Engineer: Which surface of the target does the binder cover?

Analyst: The target is a DUF4232 domain-containing protein from an unclassified Nonomuraea. The small helical binder covers a patch of largely hydrophobic strand residues bordered by polar loops. All structures and binding effects here are computed, not measured.

Engineer: The target sequence is: MRRFTTATLVAGLLLAGGAAPALAGESAPVRRCSAAQLQVRLGTIDAGAGNRNAPLVFTNSSRTACTLYGHPGLIMIDKQGDTLRTRVRRTAGPKHRVTVKPGGSARTTLHWTVVETGAETACPSPARLLVIPPDERSYLNVPFDAGQVCDGGRLDVTPLA

The starting binder is: QKKIKLTKEQEEFAEEAAKDFKEKQGDNKEYMYAFFMRMIEKAGLDDATPEQKKEMFKKFKGI

Co-folded model of the target and the binder:
């Protein structure tokens, strides 16, 4: 014994489809990348004539797009885990707000010299680099087998792109 | 915003950290937090309470 419920179908007509409104999607603003959203690696060090150049690559390992703008902060660490004198010099260049999709990357180029300057008799010799994303307070920690970083620990850094 | 009592060790650490920061970073105030937290980690003081770390950071910034 089963009940049959008679469903009354009201034949509702029809509006001819208007064009769907073009939705400019109203999305939440894309937020700045936090350190927790990022992984950082040092790319291949290109060496010549006492100069060193390497990319510092920021990958968004989160599931949410985020932005990077400007230059990272950098603090060198020695083999004993102690902080080293570090002079970050921001190189000139256009700054762009970079939207980094999940799995995407942005980078800066580091430059330093391994040659003592002036009256310098010793240079910082880092083993690691603390990397502070722009406008963040937290750091990421990466290997940094740079040899020595002369001119008082100067690291030249380009805008993130 | 309660006053937090620091131990003598914690006060001395904040003072020494401030001297070290000035020597290594000069007046670059935007690095102060990361530098200080690294020094806390290296010294084995990362077991200090969040409130104690905040108070130590205030003393560190007083340079």
């Amino acid at each position: 014994m089963r009940r049959f419920t008679t469903a009354t179908l009201v034949a509702g007509l029809l509006l001819a489809g208007g064009a769907a409104p073009a939705l400019a999607g109203e999305s939440a603003p894309v937020r700045r990348c936090s350190a927790a959203q990022l992984q950082v690696r040092l790319g291949t060090i290109d060496a010549g004539a006492g100069n060193r150049n390497a990319p510092l690559v920021f990958t968004n390992s989160s599931r949410t797009a985020c932005t990077l703008y400007g230059h990272p902060g950098l603090i060198m660490i020695d083999k004993q885990g102690d902080t080293l004198r570090t002079r970050v010099r921001r190189t000139a260049g256009p700054k762009h707000r970079v939207t980094v999709k999940p799995g995407g990357s942005a980078r800066t180029t580091l430059h330093w010299t391994v040659v003592e300057t002036g009256a310098e008799t010793a240079c910082p010799s880092p083993a690691r680099l603390l990397v502070i994303p722009p406008d963040e307070r937290s750091y990421l920690n990466v290997p940094f087998d740079a040899g020595q970083v002369c001119d008082g620990g100067r690291l030249d850094v380009t805008p993130l792109a | 915003q309660k006053k937090i009592k620091l131990t003598k060790e914690q006060e001395e650490f904040a003072e020494e950290a401030a001297k070290d920061f000035k020597e290594k970073q000069g007046d670059n105030k935007e690095y102060m937090y990361a530098f200080f937290m690294r020094m806390i980690e290296k010294a084995g003081l990362d077991d200090a309470t969040p409130e104690q770390k905040k108070e130590m950071f205030k003393k560190f910034k007083g340079i």

What happens in the first step, with Y31F, F35Y and K42L?

Analyst: The combination is predicted to be very harmful. In the starting binder, our current lead, Tyr31 hydrogen-bonds to the backbone of target Leu74, Phe35 rests on target Ile75 and Thr83, and Lys42 pairs with target Asp82. The variant has no reliable placement, so the blame cannot be divided.

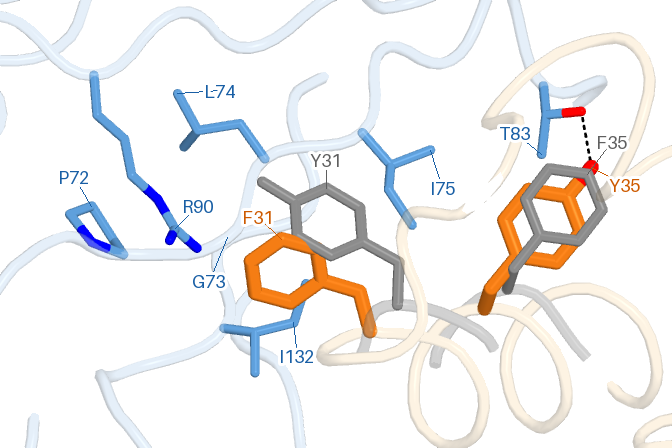
Y31F and F35Y near target Leu74, Ile75 and Thr83, with old side chains gray, new ones orange and target residues blue. Throughout, dashed lines are the polar contacts of just the one model drawn; the discussion ignores those that don't recur across predictions.

Engineer: What about E30K and F35E?

Analyst: They rank worse, and the binding mode is uncertain. Binder Glu30 forms a salt bridge with target Arg90, which lysine would probably repel. Glu35 would bring a charge to hydrophobic target Ile75.

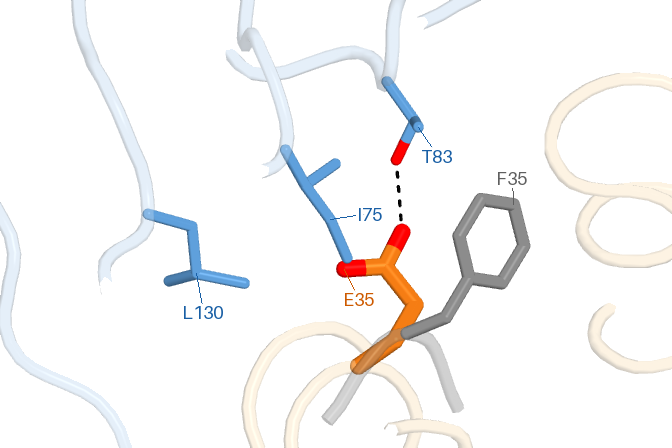
F35E beside target Ile75, Thr83 and Leu130.

Engineer: And K24H with E41M?

Analyst: The calculation strongly disfavors them and finds no convincing complex. Binder Lys24 lies along target Thr83, Leu84 and Arg85, hydrogen-bonding to Thr83, and histidine may lack that reach. Methionine gives up binder Glu41's hydrogen bond to target Tyr139.

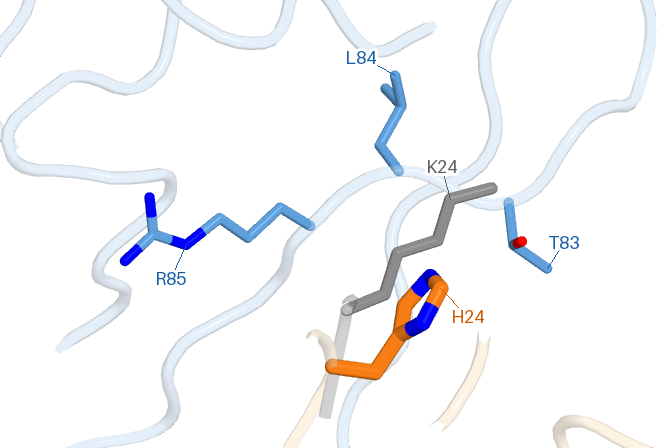
K24H near target Thr83, Leu84 and Arg85, with the variant laid onto the earlier design's pose.

Engineer: How do Y31F, A34S and R38A fare?

Analyst: They are predicted to diminish binding, with no trustworthy geometry. Binder Ala34 sits against target Ile132, while Arg38 spans target Ile77, Leu130 and Tyr139 and bonds to the Gly81 backbone. Alanine cannot cover that ground, and Phe31 lacks tyrosine's hydroxyl.

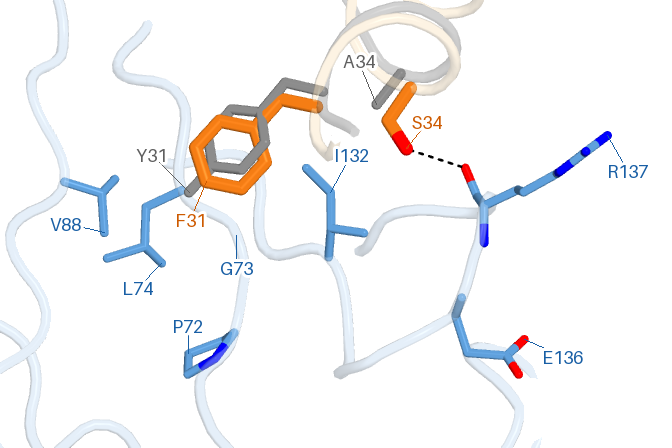
Y31F and A34S near target Leu74, Val88 and Ile132.

Engineer: Suppose the step is A34L with R38L.

Analyst: That ranks far worse, without a dependable docking. Leucine might be too bulky where binder Ala34 meets the target, and at 38 its side chain cannot hydrogen-bond to target Gly81.

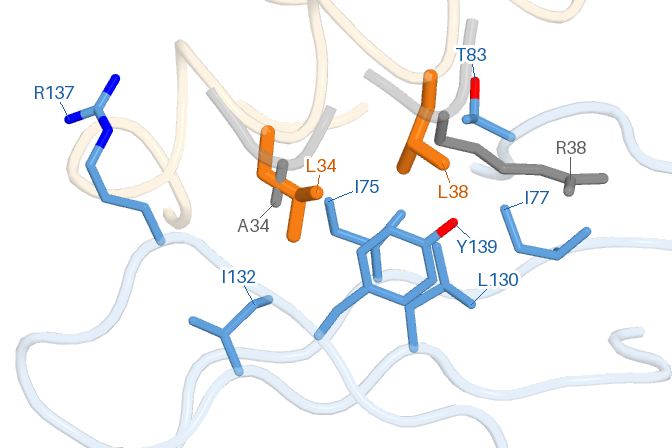
R38L and A34L near target Ile77, Leu130, Ile132 and Tyr139.

Engineer: What do Y31F and R38P do?

Analyst: Their predicted effect is severely deleterious, leaving the placement unresolved. Proline probably disrupts the binder's second helix, besides removing the arginine. Tyr31's hydroxyl goes too, but is never removed alone.

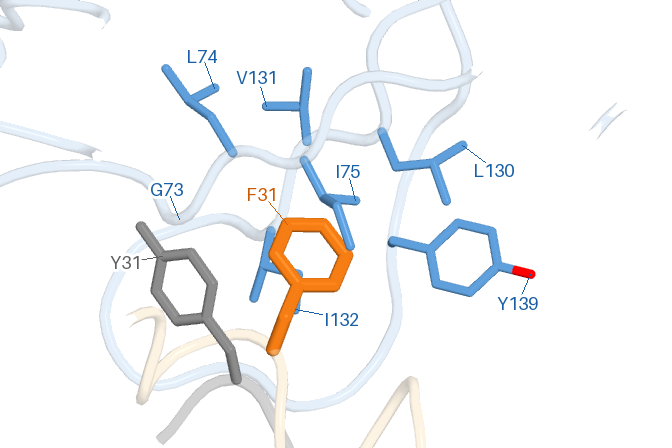
Y31F near target Gly73, Leu74 and Ile75.

Engineer: Next come K24Q, A34W and K42N.

Analyst: These are heavily disfavored, and no credible complex emerges. Tryptophan may crowd target Ile132, asparagine cannot keep the salt bridge to target Asp82, and glutamine may not reproduce binder Lys24's loop contacts.

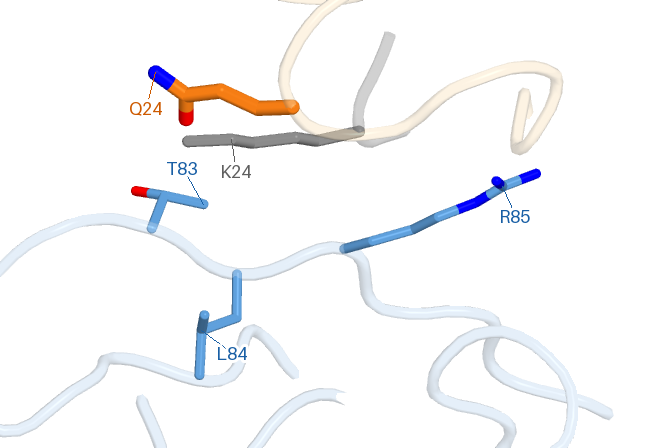
K24Q beside target Thr83, Leu84 and Arg85.

Engineer: How about D20I, Y33F and A34V?

Analyst: They are predicted to diminish binding sharply. Binder Asp20 only grazes target Thr83, and Tyr33 leans on target Arg137. The new arrangement is uncertain, but branched valine at 34 could fit poorly and strain the helix.

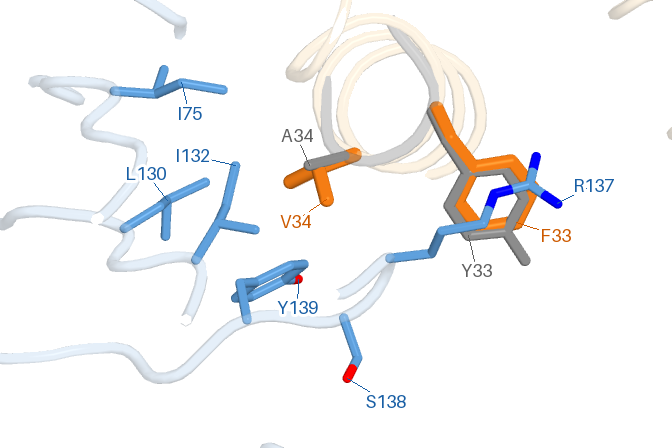
A34V and Y33F near target Ile132, Arg137 and Tyr139.

Engineer: And D20N with Y33A?

Analyst: This pair ranks worse. Binder Asn20 still brushes target Thr83, Ala33 still touches target Arg137, and Gln25 gains a bond to the target's Leu84 backbone. The contacts do not readily explain the decline.

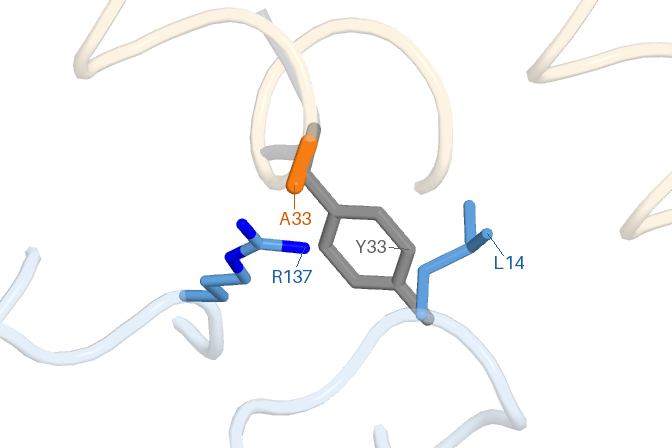
Y33A with target Arg137 and Leu14.

Engineer: What comes of R38A, K42V and F57Y?

Analyst: The step is predicted to be harmful, and the binder shifts. Ala38 retains only target Tyr139, while Val42 trades target Gly81 and Asp82 for Phe4. Losing both anchors may allow the slide. Binder position 57 stays off the interface.

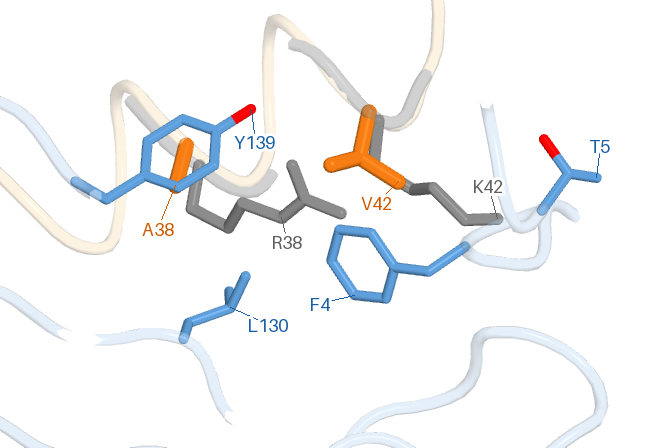
R38A and K42V near target Phe4, Leu130 and Tyr139, with the old binder laid onto the new pose.

Engineer: Take Y33D and E41W.

Analyst: Together they are predicted to be neutral, so the starting binder remains the current lead. Asp33 adds a salt bridge to target Arg137, while Trp41 loses the bond to target Tyr139. The effects may cancel, or both may be small.

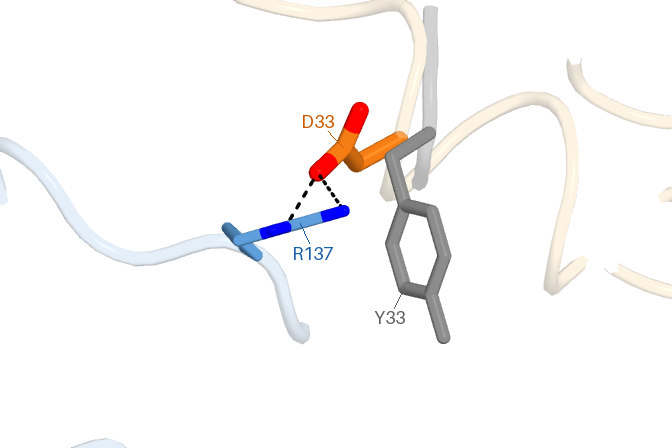
Y33D beside target Arg137.

Engineer: What about F13L and R38H?

Analyst: They rank better, giving a new current lead. Binder His38 keeps target Ile77, Leu130 and the Gly81 bond. Target Tyr139 now meets binder Ala34 and Met37 instead of 38 and 41. Binder Gln25 gains a bond to target Leu84, while Lys24 loses its backbone bond to target Thr86. A compact ring may suit this site, though Leu13, away from the target, could contribute indirectly.

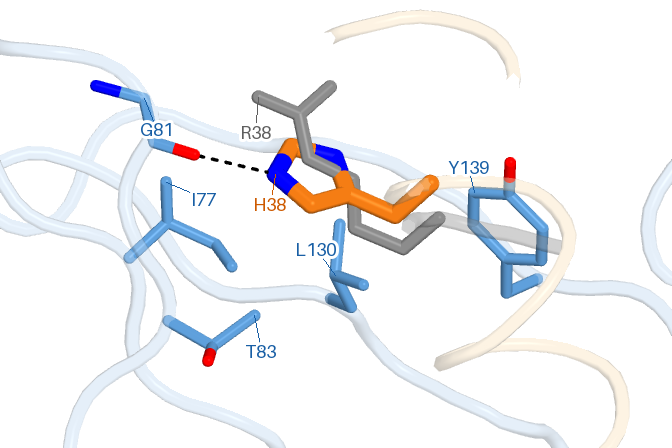
R38H among target Ile77, Gly81, Leu130 and Tyr139.

Engineer: On that design, what do Q25M and Y33H do?

Analyst: They are predicted to boost binding, and both join the current lead. Binder Met25 exchanges the Leu84 bond for packing against target Ile75 and Thr86, plausibly burying more nonpolar surface. His33 hydrogen-bonds to target Arg137, including its backbone. The bonds from binder Lys24 and Glu41 also return.

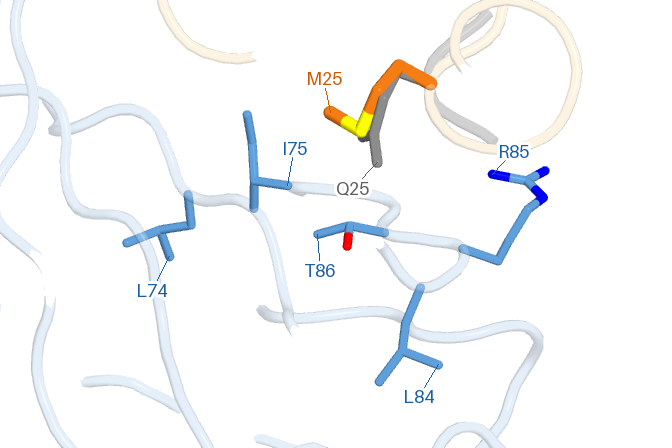
Q25M near target Ile75, Leu84 and Thr86.

Engineer: Now A34L, F35L and K42R?

Analyst: The calculation disfavors them by a wide margin and cannot settle on a placement. Arginine preserves the charge at 42, so suspicion falls more on Leu34 crowding target Ile132 and Tyr139, or Leu35 covering target Ile75 less fully.

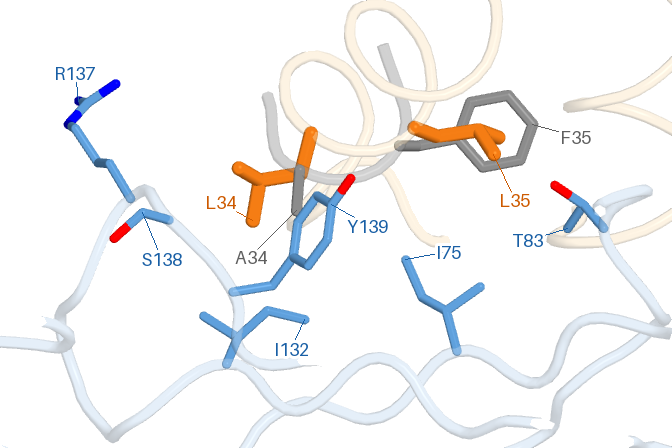
A34L and F35L near target Ile75, Thr83, Ile132 and Tyr139.

Engineer: And D47N with K59V?

Analyst: They are predicted to be harmless, but no gain, and are not kept. These binder positions, in a loop and the third helix, make no lasting target contact before or after.

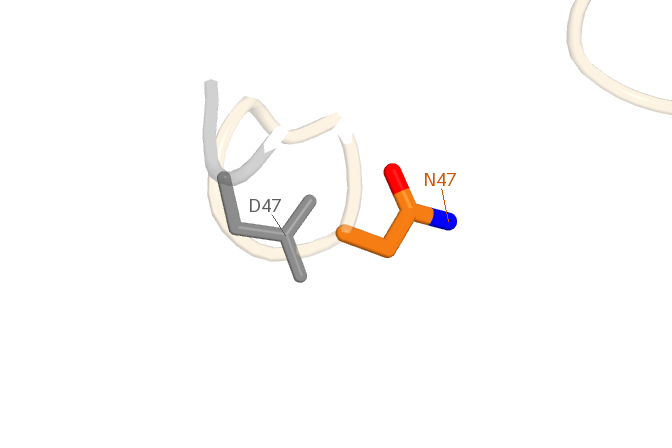
D47N, with the old binder laid onto the new pose and no target residue close enough to draw.

Engineer: How do I4V, M37Q and M39K fare?

Analyst: The trio is predicted to be beneficial and enters the current lead. Binder Gln37 rests on target Tyr139, which Met37 by now only skims. Lys39 comes just within reach of target Thr83, and Val4 stays clear. Polar side chains may suit the rim, but no edit is isolated.

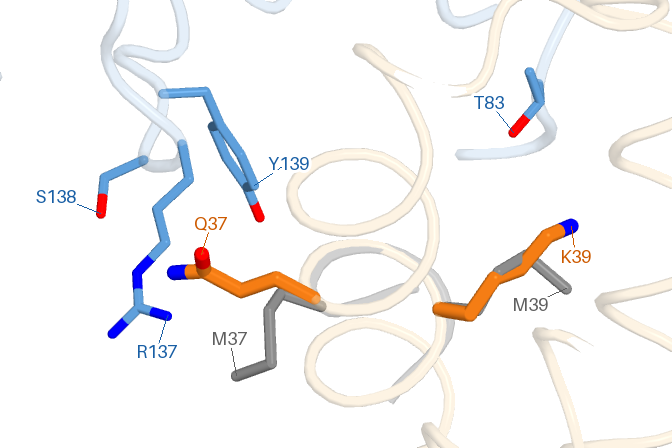
M37Q and M39K near target Thr83 and Tyr139.

Engineer: What of Q10M and E41K?

Analyst: They rank about level with the current lead, which stands. Binder position 10 stays off the target, and Lys41 gives up the hydrogen bond to target Tyr139, suggesting that bond is dispensable.

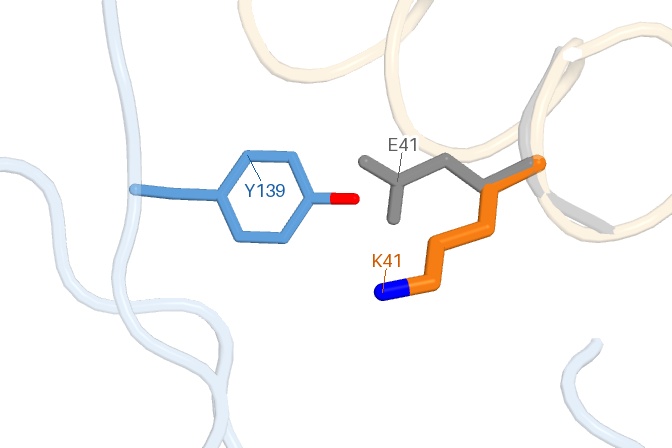
E41K beside target Tyr139.

Engineer: And H38Y with E41K?

Analyst: This step is predicted to be helpful, and both edits are kept. Binder Tyr38 retains histidine's contacts with target Ile77, Leu130 and Tyr139 and its Gly81 bond, adding packing against Gly81 and Thr83. Lys41 hardly reaches Tyr139. Since E41K changes little in the previous step, the larger ring probably supplies the gain.

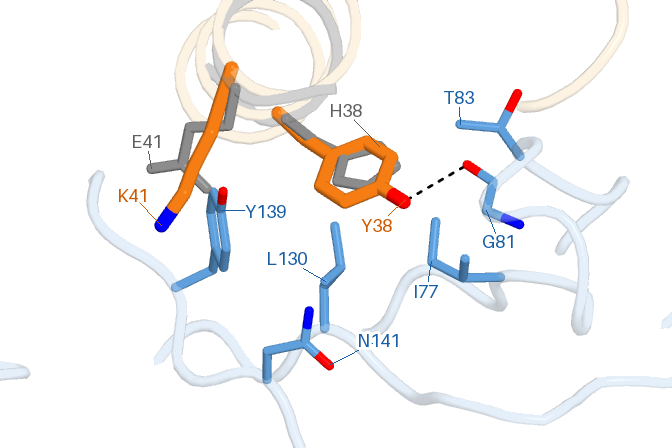
H38Y and E41K near target Ile77, Gly81, Thr83, Leu130 and Tyr139.

Engineer: Which design ranks best overall?

Analyst: That one, far above the start and with a confidently predicted interface. It carries I4V, F13L, Q25M, Y33H, M37Q, R38Y, M39K and E41K.

Its sequence is: QKKVKLTKEQEELAEEAAKDFKEKMGDNKEYMHAFFQYKIKKAGLDDATPEQKKEMFKKFKGI

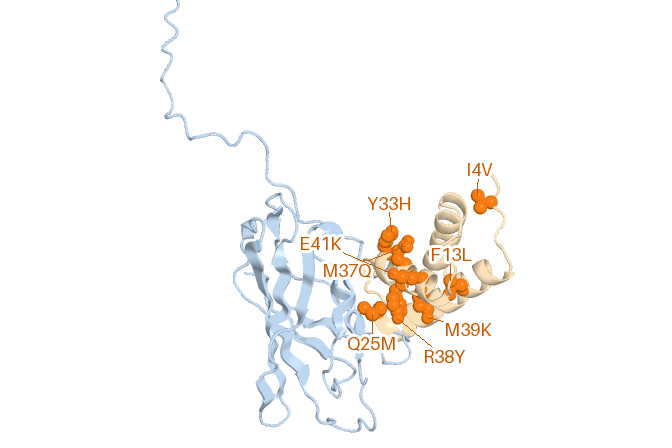
The final complex, with the target pale blue, the binder pale orange and side chains that differ from the start as orange spheres.

Engineer: What does this target want from a binder?

Analyst: The predictions favor a largely aromatic core. Binder Tyr31 and Phe35, joined by Met25, cover target Ile75. Small Ala34 fits against target Ile132 and Tyr139, and Tyr38 covers target Ile77 and Leu130. Both tyrosines also hydrogen-bond to the target's backbone.

Around that core, they favor binder Lys24 along the target's Thr83 loop, Glu30 opposite target Arg90, Lys42 opposite target Asp82, and histidine at 33 beside target Arg137. Position 41 appears tolerant.

They argue against enlarging Ala34, replacing Tyr31 or Phe35, putting alanine, leucine or proline at 38, and breaking the salt bridges. Those edits all come in combinations, so each warning is an inference.